Client: The target is 3-hydroxyacyl-ACP dehydratase from Campylobacterales.

Target sequence: MNNLYSFNVLKKENDYTEIEVLFADKSHEIFKAHFPDNSLLPGFLQIDIISEILSIKVIEIKKAKFLQAILPKDKVTYFVKIKDKTFNVKVEKENKKCSEFSIVQK

Starting binder: NNWKKKISKEQMELMKKVFKPDFEKLLSIVGKKKEAIRQFAELVFELEEELSKEDAVELVEEIVSD

The two are predicted to dock like this:
Amino acid sequence: MNNLYSFNVLKKENDYTEIEVLFADKSHEIFKAHFPDNSLLPGFLQIDIISEILSIKVIEIKKAKFLQAILPKDKVTYFVKIKDKTFNVKVEKENKKCSEFSIVQK
Amino acid sequence: NNWKKKISKEQMELMKKVFKPDFEKLLSIVGKKKEAIRQFAELVFELEEELSKEDAVELVEEIVSD
């Protein structure tokens, strides 16, 4: 998805990474597809984005919960805790949880 | 099926263009198409209050058809 987001790594340690992600406006095809009058980011893309940024070959998605919509032009923070092959991810907007999920890499 | 009355043919073609590649990624992880359809419906449409789980699955089936 070209130009859906930009990102900035805020902190990177051996077992922990914080990443800031800024989303495109509502003219982007993703937001037009999901839906023009009430655009929001599909939950699957939250997972796909972090796997792209961290170059994760995902073999399993676990415990996905989506609590609050991510909207066009939103700025969110991914909090990633790494244990072995498992990435435990929390996504926040304005210090409130949007989602959490775990992904297992190959 | 309320989504059939609300989603135009043009909107459906956009959804197919945008979501088919994402579905294929999930299918490669899950392995079985019916299970991937159910999981994709949850991952994409969980926050859509007007869309029942059954309707979300039907919508995904239409999106990934062909």

Consultant: Every structure and outcome here comes from prediction, and no binding has been measured.

Client: What does the first trial, Leu26→Ile in the binder's second helix, do?

Consultant: It gives a predicted loss. Either side chain touches target Phe44, but binder Phe40 loses that ring and binder Ile7 loses target Phe35. Branching nearer the backbone may disturb the fit. The starting design remains the template.

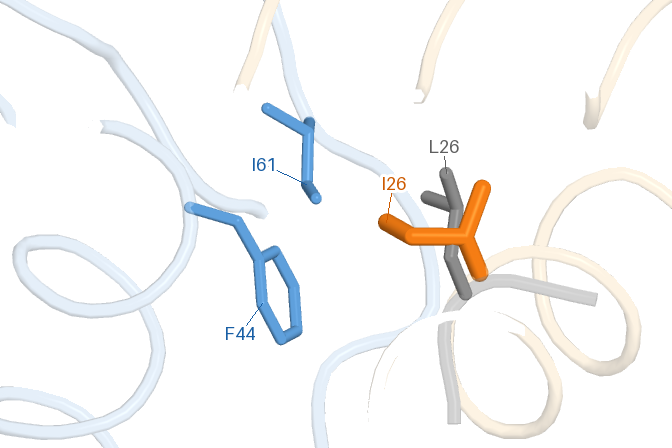
Leu26→Ile near target Phe44 and Ile61, with the old side chain gray, the new one orange and target residues blue. Each close-up shows one of several predicted models, with close polar atoms joined by dashes; the text goes by what most predictions agree on, which may be fewer bonds.

Client: How about Asp22→Phe, Lys25→Tyr and Glu46→Lys together?

Consultant: They are predicted to be very damaging. Phe22 adds target Ile30 and Leu45 to its Phe44 contact, but Tyr25 gives up the salt bridge to target Asp48. Position 46 only grazes the target either way. The lost charge pair may matter, though no substitution is isolated.

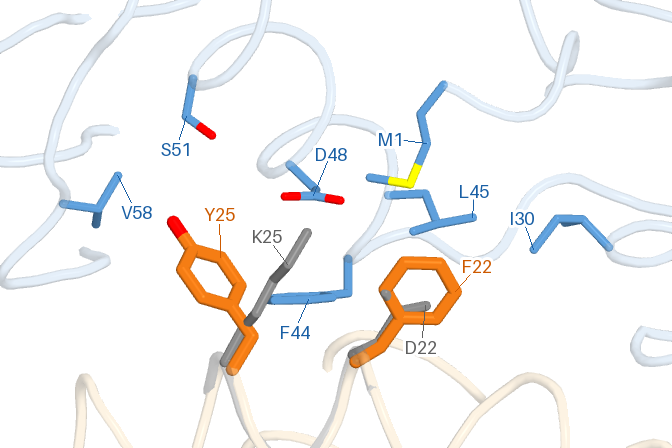
Asp22→Phe and Lys25→Tyr among target Ile30, Phe44, Leu45 and Asp48.

Client: And Leu26→Phe?

Consultant: That is a poorer predicted binder. The ring keeps target Phe44 and also reaches Ile61, so the contacts don't explain the loss.

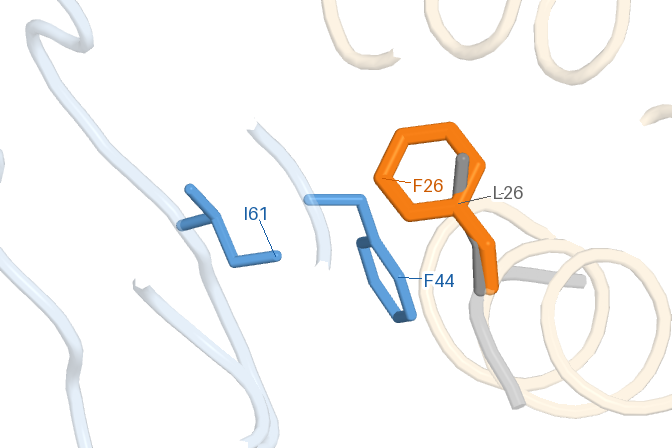
Leu26→Phe beside target Phe44 and Ile61.

Client: What if Leu26→Phe comes with Ile7→Asn and Glu48→Asp?

Consultant: The combination is predicted to be neutral, so the template stays. Phe26 sits as before, and Asn7 lets go of target Phe35. Asp48 keeps glutamate's hydrogen bond to target His34 and its Phe35 contact, and now also rests against His34. One or both added substitutions apparently offset Phe26.

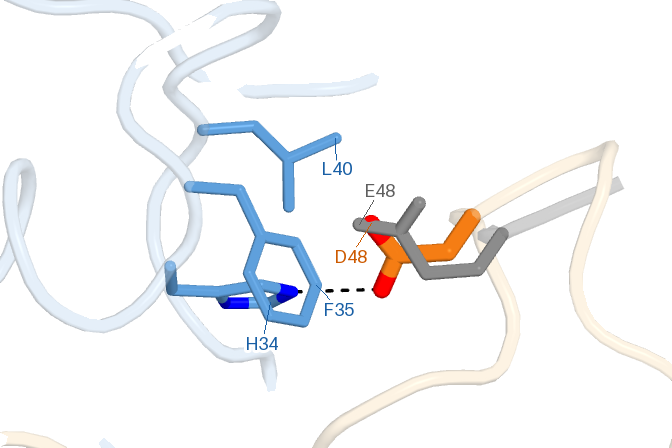
Glu48→Asp near target His34, Phe35 and Leu40.

Client: What about Phe45→Ser, in the third helix?

Consultant: A large predicted loss follows, with no reliable placement of the binder. Phe45 lies against target His34 and Phe35, and small, polar serine probably cannot replace that ring-to-ring packing.

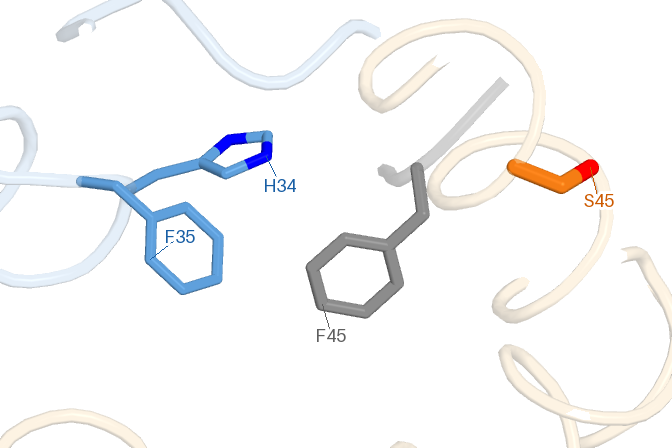
Phe45→Ser, overlaid on the template's pose, with target His34 and Phe35.

Client: How do Phe19→His, Phe40→Tyr and Glu48→Leu fare?

Consultant: They bring a predicted gain and become the template. His19 gives up target Ala33, stays against His34 and Pro42, and adds a hydrogen bond to His34. Leu48, in a loop, drops glutamate's bond to that histidine but adds target Asn38 and Leu40 to its Phe35 contact. Tyr40 keeps target Phe44. Handing the polar role to position 19 may free position 48 for hydrophobic packing, but the credit belongs to the set.

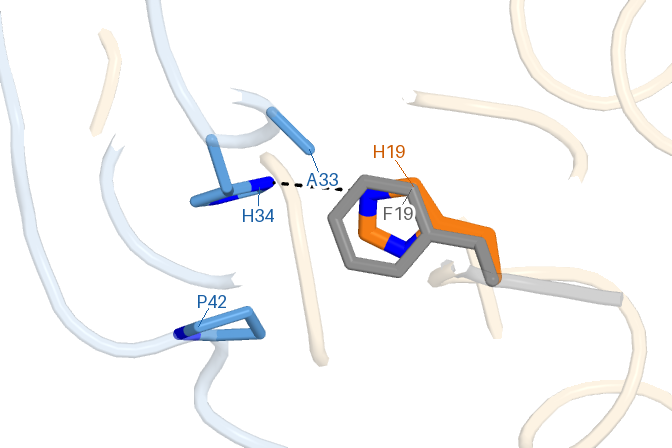
Phe19→His beside target Ala33, His34 and Pro42.

Client: What does Lys17→Leu do in the second helix?

Consultant: It is predicted to be tolerated, and the template is unchanged. The salt bridge to target Glu29 disappears, and leucine finds no lasting partner.

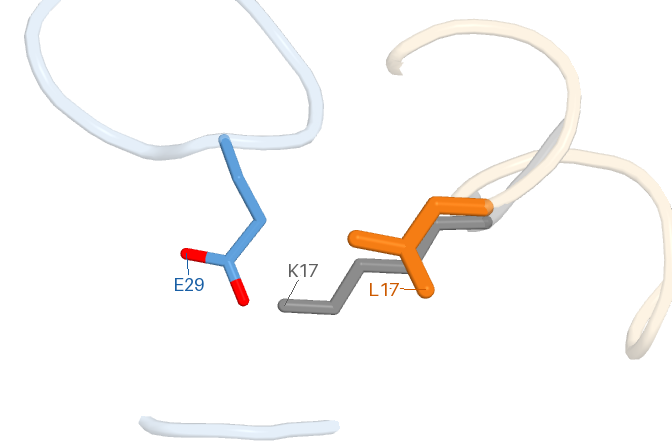
Lys17→Leu near target Glu29.

Client: And Lys17→Ser?

Consultant: Predicted binding is again about level, with the same bridge gone. Since both a greasy and a small polar residue serve, that charge pair probably contributes little.

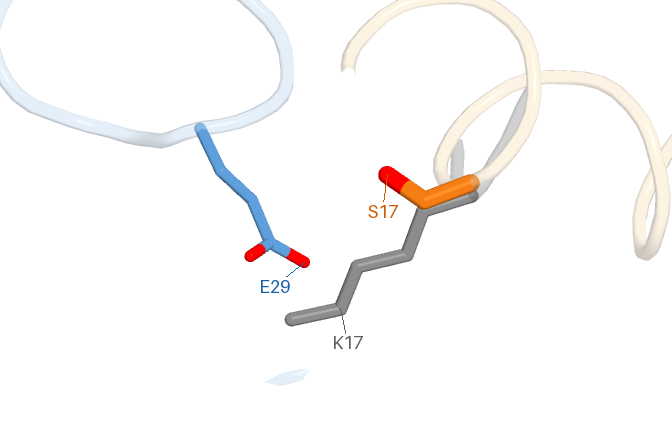
Lys17→Ser near target Glu29.

Client: What about His19→Tyr, Asp22→Gln and Asp66→Asn?

Consultant: These make a poorer predicted binder. Tyr19 hydrogen-bonds to target His34 and the Ala33 backbone but leaves Pro42. Gln22 removes a negative charge near target Asp48 and adds Leu45, while position 66 stays out of contact. Binder Ile7 also loses target Phe35. The lost packing may outweigh the new contacts, but the cause can't be singled out.

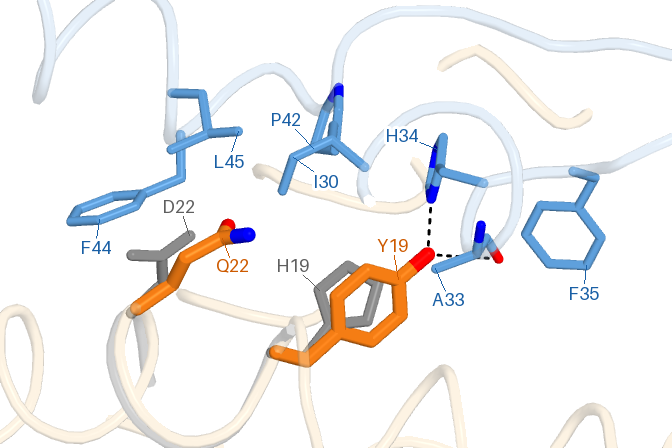
His19→Tyr and Asp22→Gln with target Ala33, His34, Pro42, Phe44 and Leu45.

Client: How does Met15→Tyr do?

Consultant: It is predicted to be severely damaging. Like methionine, tyrosine touches target Ala33 and Phe35, yet binder Ile7 loses Phe35, binder Gln11 its hydrogen bond to the target Lys32 backbone, and binder Val18 its contact with target Glu29. A rigid ring may shift this part of the second helix where flexible methionine fits.

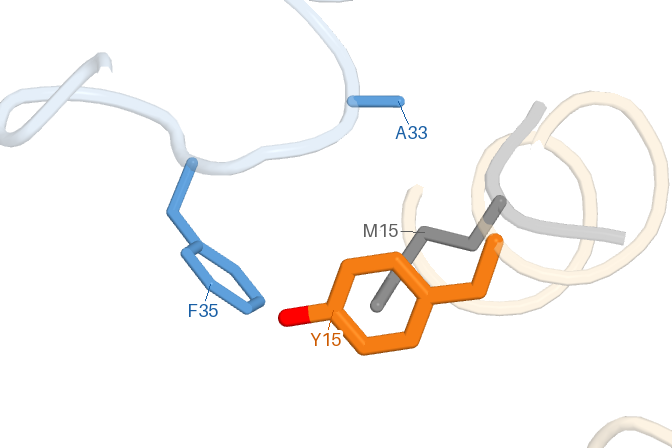
Met15→Tyr against target Ala33 and Phe35.

Client: And Ile29→Asn, farther along that helix?

Consultant: The predicted loss is large. Isoleucine rests on target Val58, whereas asparagine only skims Ile59 and Ile61, and a polar amide likely suits this hydrophobic strand region badly. Binder Leu43 also loses its backbone hydrogen bond to target Gly43.

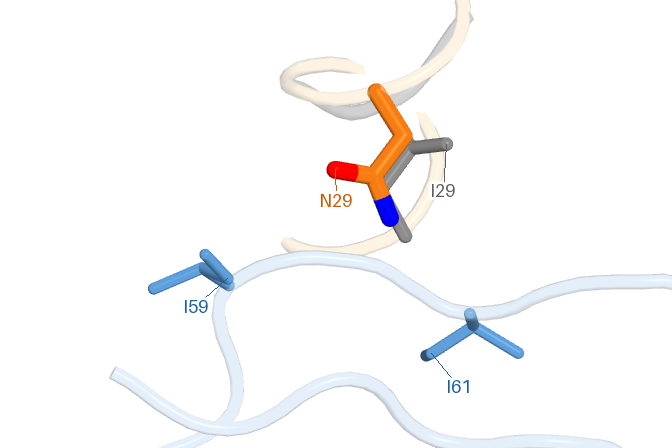
Ile29→Asn near target Ile59 and Ile61, with the old binder overlaid on the new pose.

Client: What happens with Asp22→Tyr?

Consultant: It gives a large predicted gain and becomes the template. Aspartate touches target Phe44 but sits near the like charge of target Asp48. Tyrosine lies against target Met1, Phe44, Leu45 and Asp48, and hydrogen-bonds to the Met1 backbone. Charge relief, broad packing and a polar tip plausibly combine. Phenylalanine and glutamine also remove the charge, but their losing trials carry other substitutions, preventing a clean comparison.

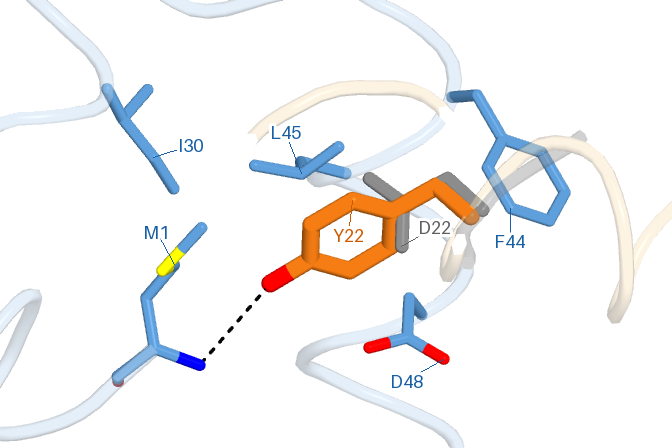
Asp22→Tyr among target Met1, Ile30, Phe44, Leu45 and Asp48.

Client: What about Leu48→Ala?

Consultant: That is a far poorer predicted binder. Leucine covers target Phe35 and Leu40, while alanine holds no stable contact, and binder His19 loses its hydrogen bond to target His34. Glutamate, aspartate and leucine all reach this target loop, so alanine is probably too short.

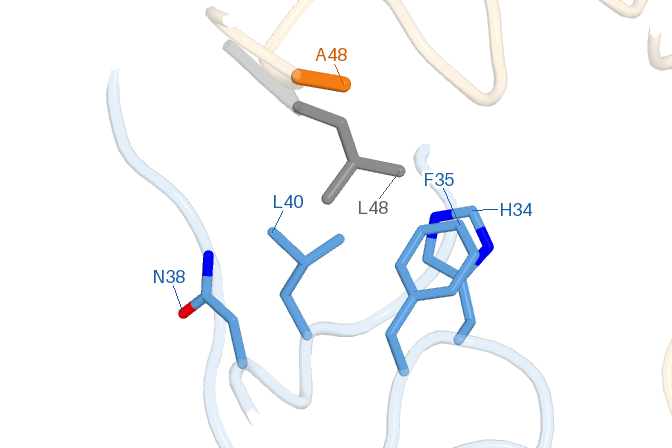
Leu48→Ala near target His34, Phe35, Asn38 and Leu40.

Client: And His19→Leu with Phe45→His and Leu59→Tyr?

Consultant: Together they are predicted to be very damaging, leaving the binder's position uncertain. In the template, His19 bonds to target His34, Phe45 meets His34 and Phe35, and Leu59 reaches Phe35 from the fourth helix. All bear on one target loop, so blame can't be divided.

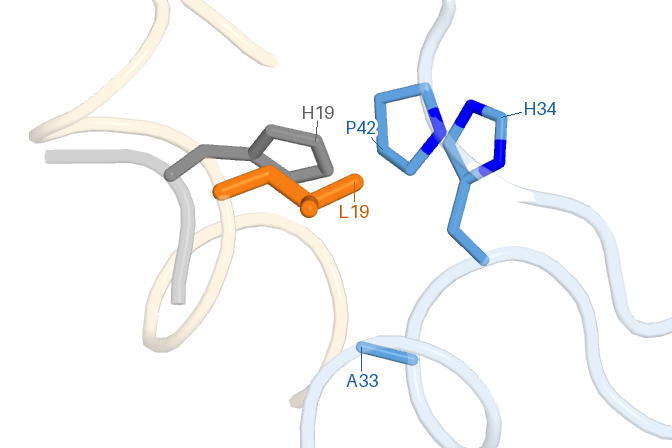
His19→Leu with target Ala33, His34 and Pro42.

Client: How about Gln11→Gly, Leu14→Arg and Glu46→Asp?

Consultant: There is no clear predicted gain or loss, so the template stays. Gly11 gives up target Pro36 and the bond to the Lys32 backbone. Arg14 keeps leucine's contacts with target Lys32 and Ala33, perhaps through its aliphatic stem, and position 46 remains marginal.

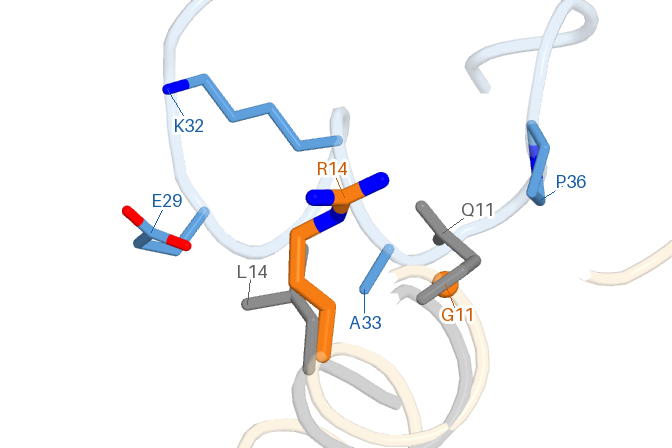
Leu14→Arg and Gln11→Gly near target Glu29, Lys32, Ala33 and Pro36.

Client: What does Leu51→Ile do, in the loop after the third helix?

Consultant: It is predicted to be tolerated, without displacing the template. Both isomers offer target Phe35 a hydrophobic surface, which seems enough, although binder Glu50 loses that ring and binder His19 loses target Pro42.

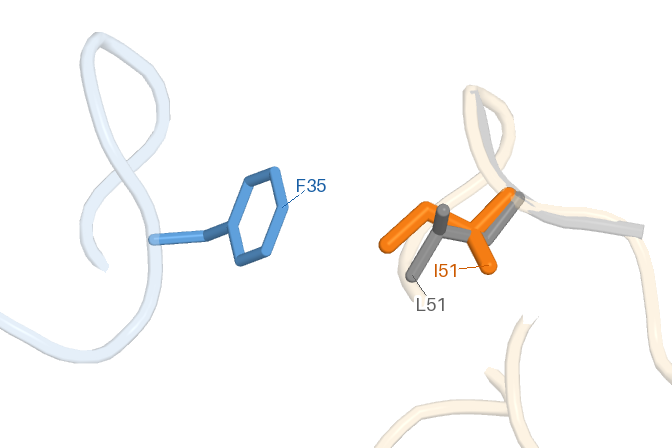
Leu51→Ile beside target Phe35.

Client: And Gln11→Met?

Consultant: It is an equivalent predicted binder and is not carried forward. Methionine keeps target Pro36 but loses the hydrogen bond to the Lys32 backbone. As with glycine, that bond appears dispensable.

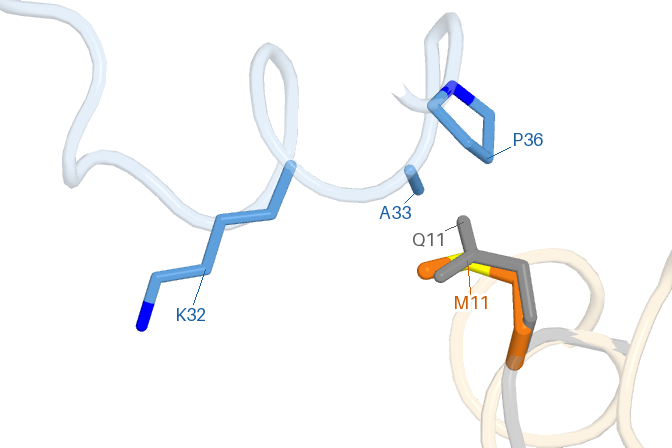
Gln11→Met near target Lys32, Ala33 and Pro36.

Client: Which design is best overall?

Consultant: The template carrying Phe19→His, Asp22→Tyr, Phe40→Tyr and Glu48→Leu. It is a far better predicted binder than the start, with a confidently modelled interface.

Its sequence: NNWKKKISKEQMELMKKVHKPYFEKLLSIVGKKKEAIRQYAELVFELLEELSKEDAVELVEEIVSD

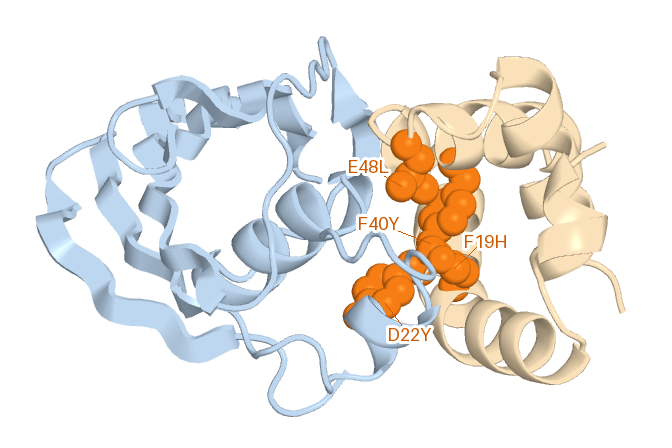
The final complex, with the target pale blue, the binder pale orange and side chains that differ from the start as orange spheres.

Client: What does this target want from a binder?

Consultant: The predictions favor covering two patches. Around target His34 and Phe35, they favor a phenylalanine ring at binder position 45, flexible methionine at 15, and leucine at 48 in company with hydrogen-bonding histidine at 19.

Around target Phe44 and the neighboring strand, they favor tyrosine at binder position 22, leucine at 26 and hydrophobic isoleucine at 29. Binder Lys25 pairs with target Asp48, and binder Leu43 bonds backbone to backbone with target Gly43 and Phe44, though neither is tested alone. Binder positions 11, 14, 17 and 51 accept the alternatives tried.

The predictions disfavor shrinking binder residues 45 or 48, placing tyrosine at 15, making 29 polar, swapping Leu26 alone for isoleucine or phenylalanine, and leaving aspartate at 22 beside target Asp48.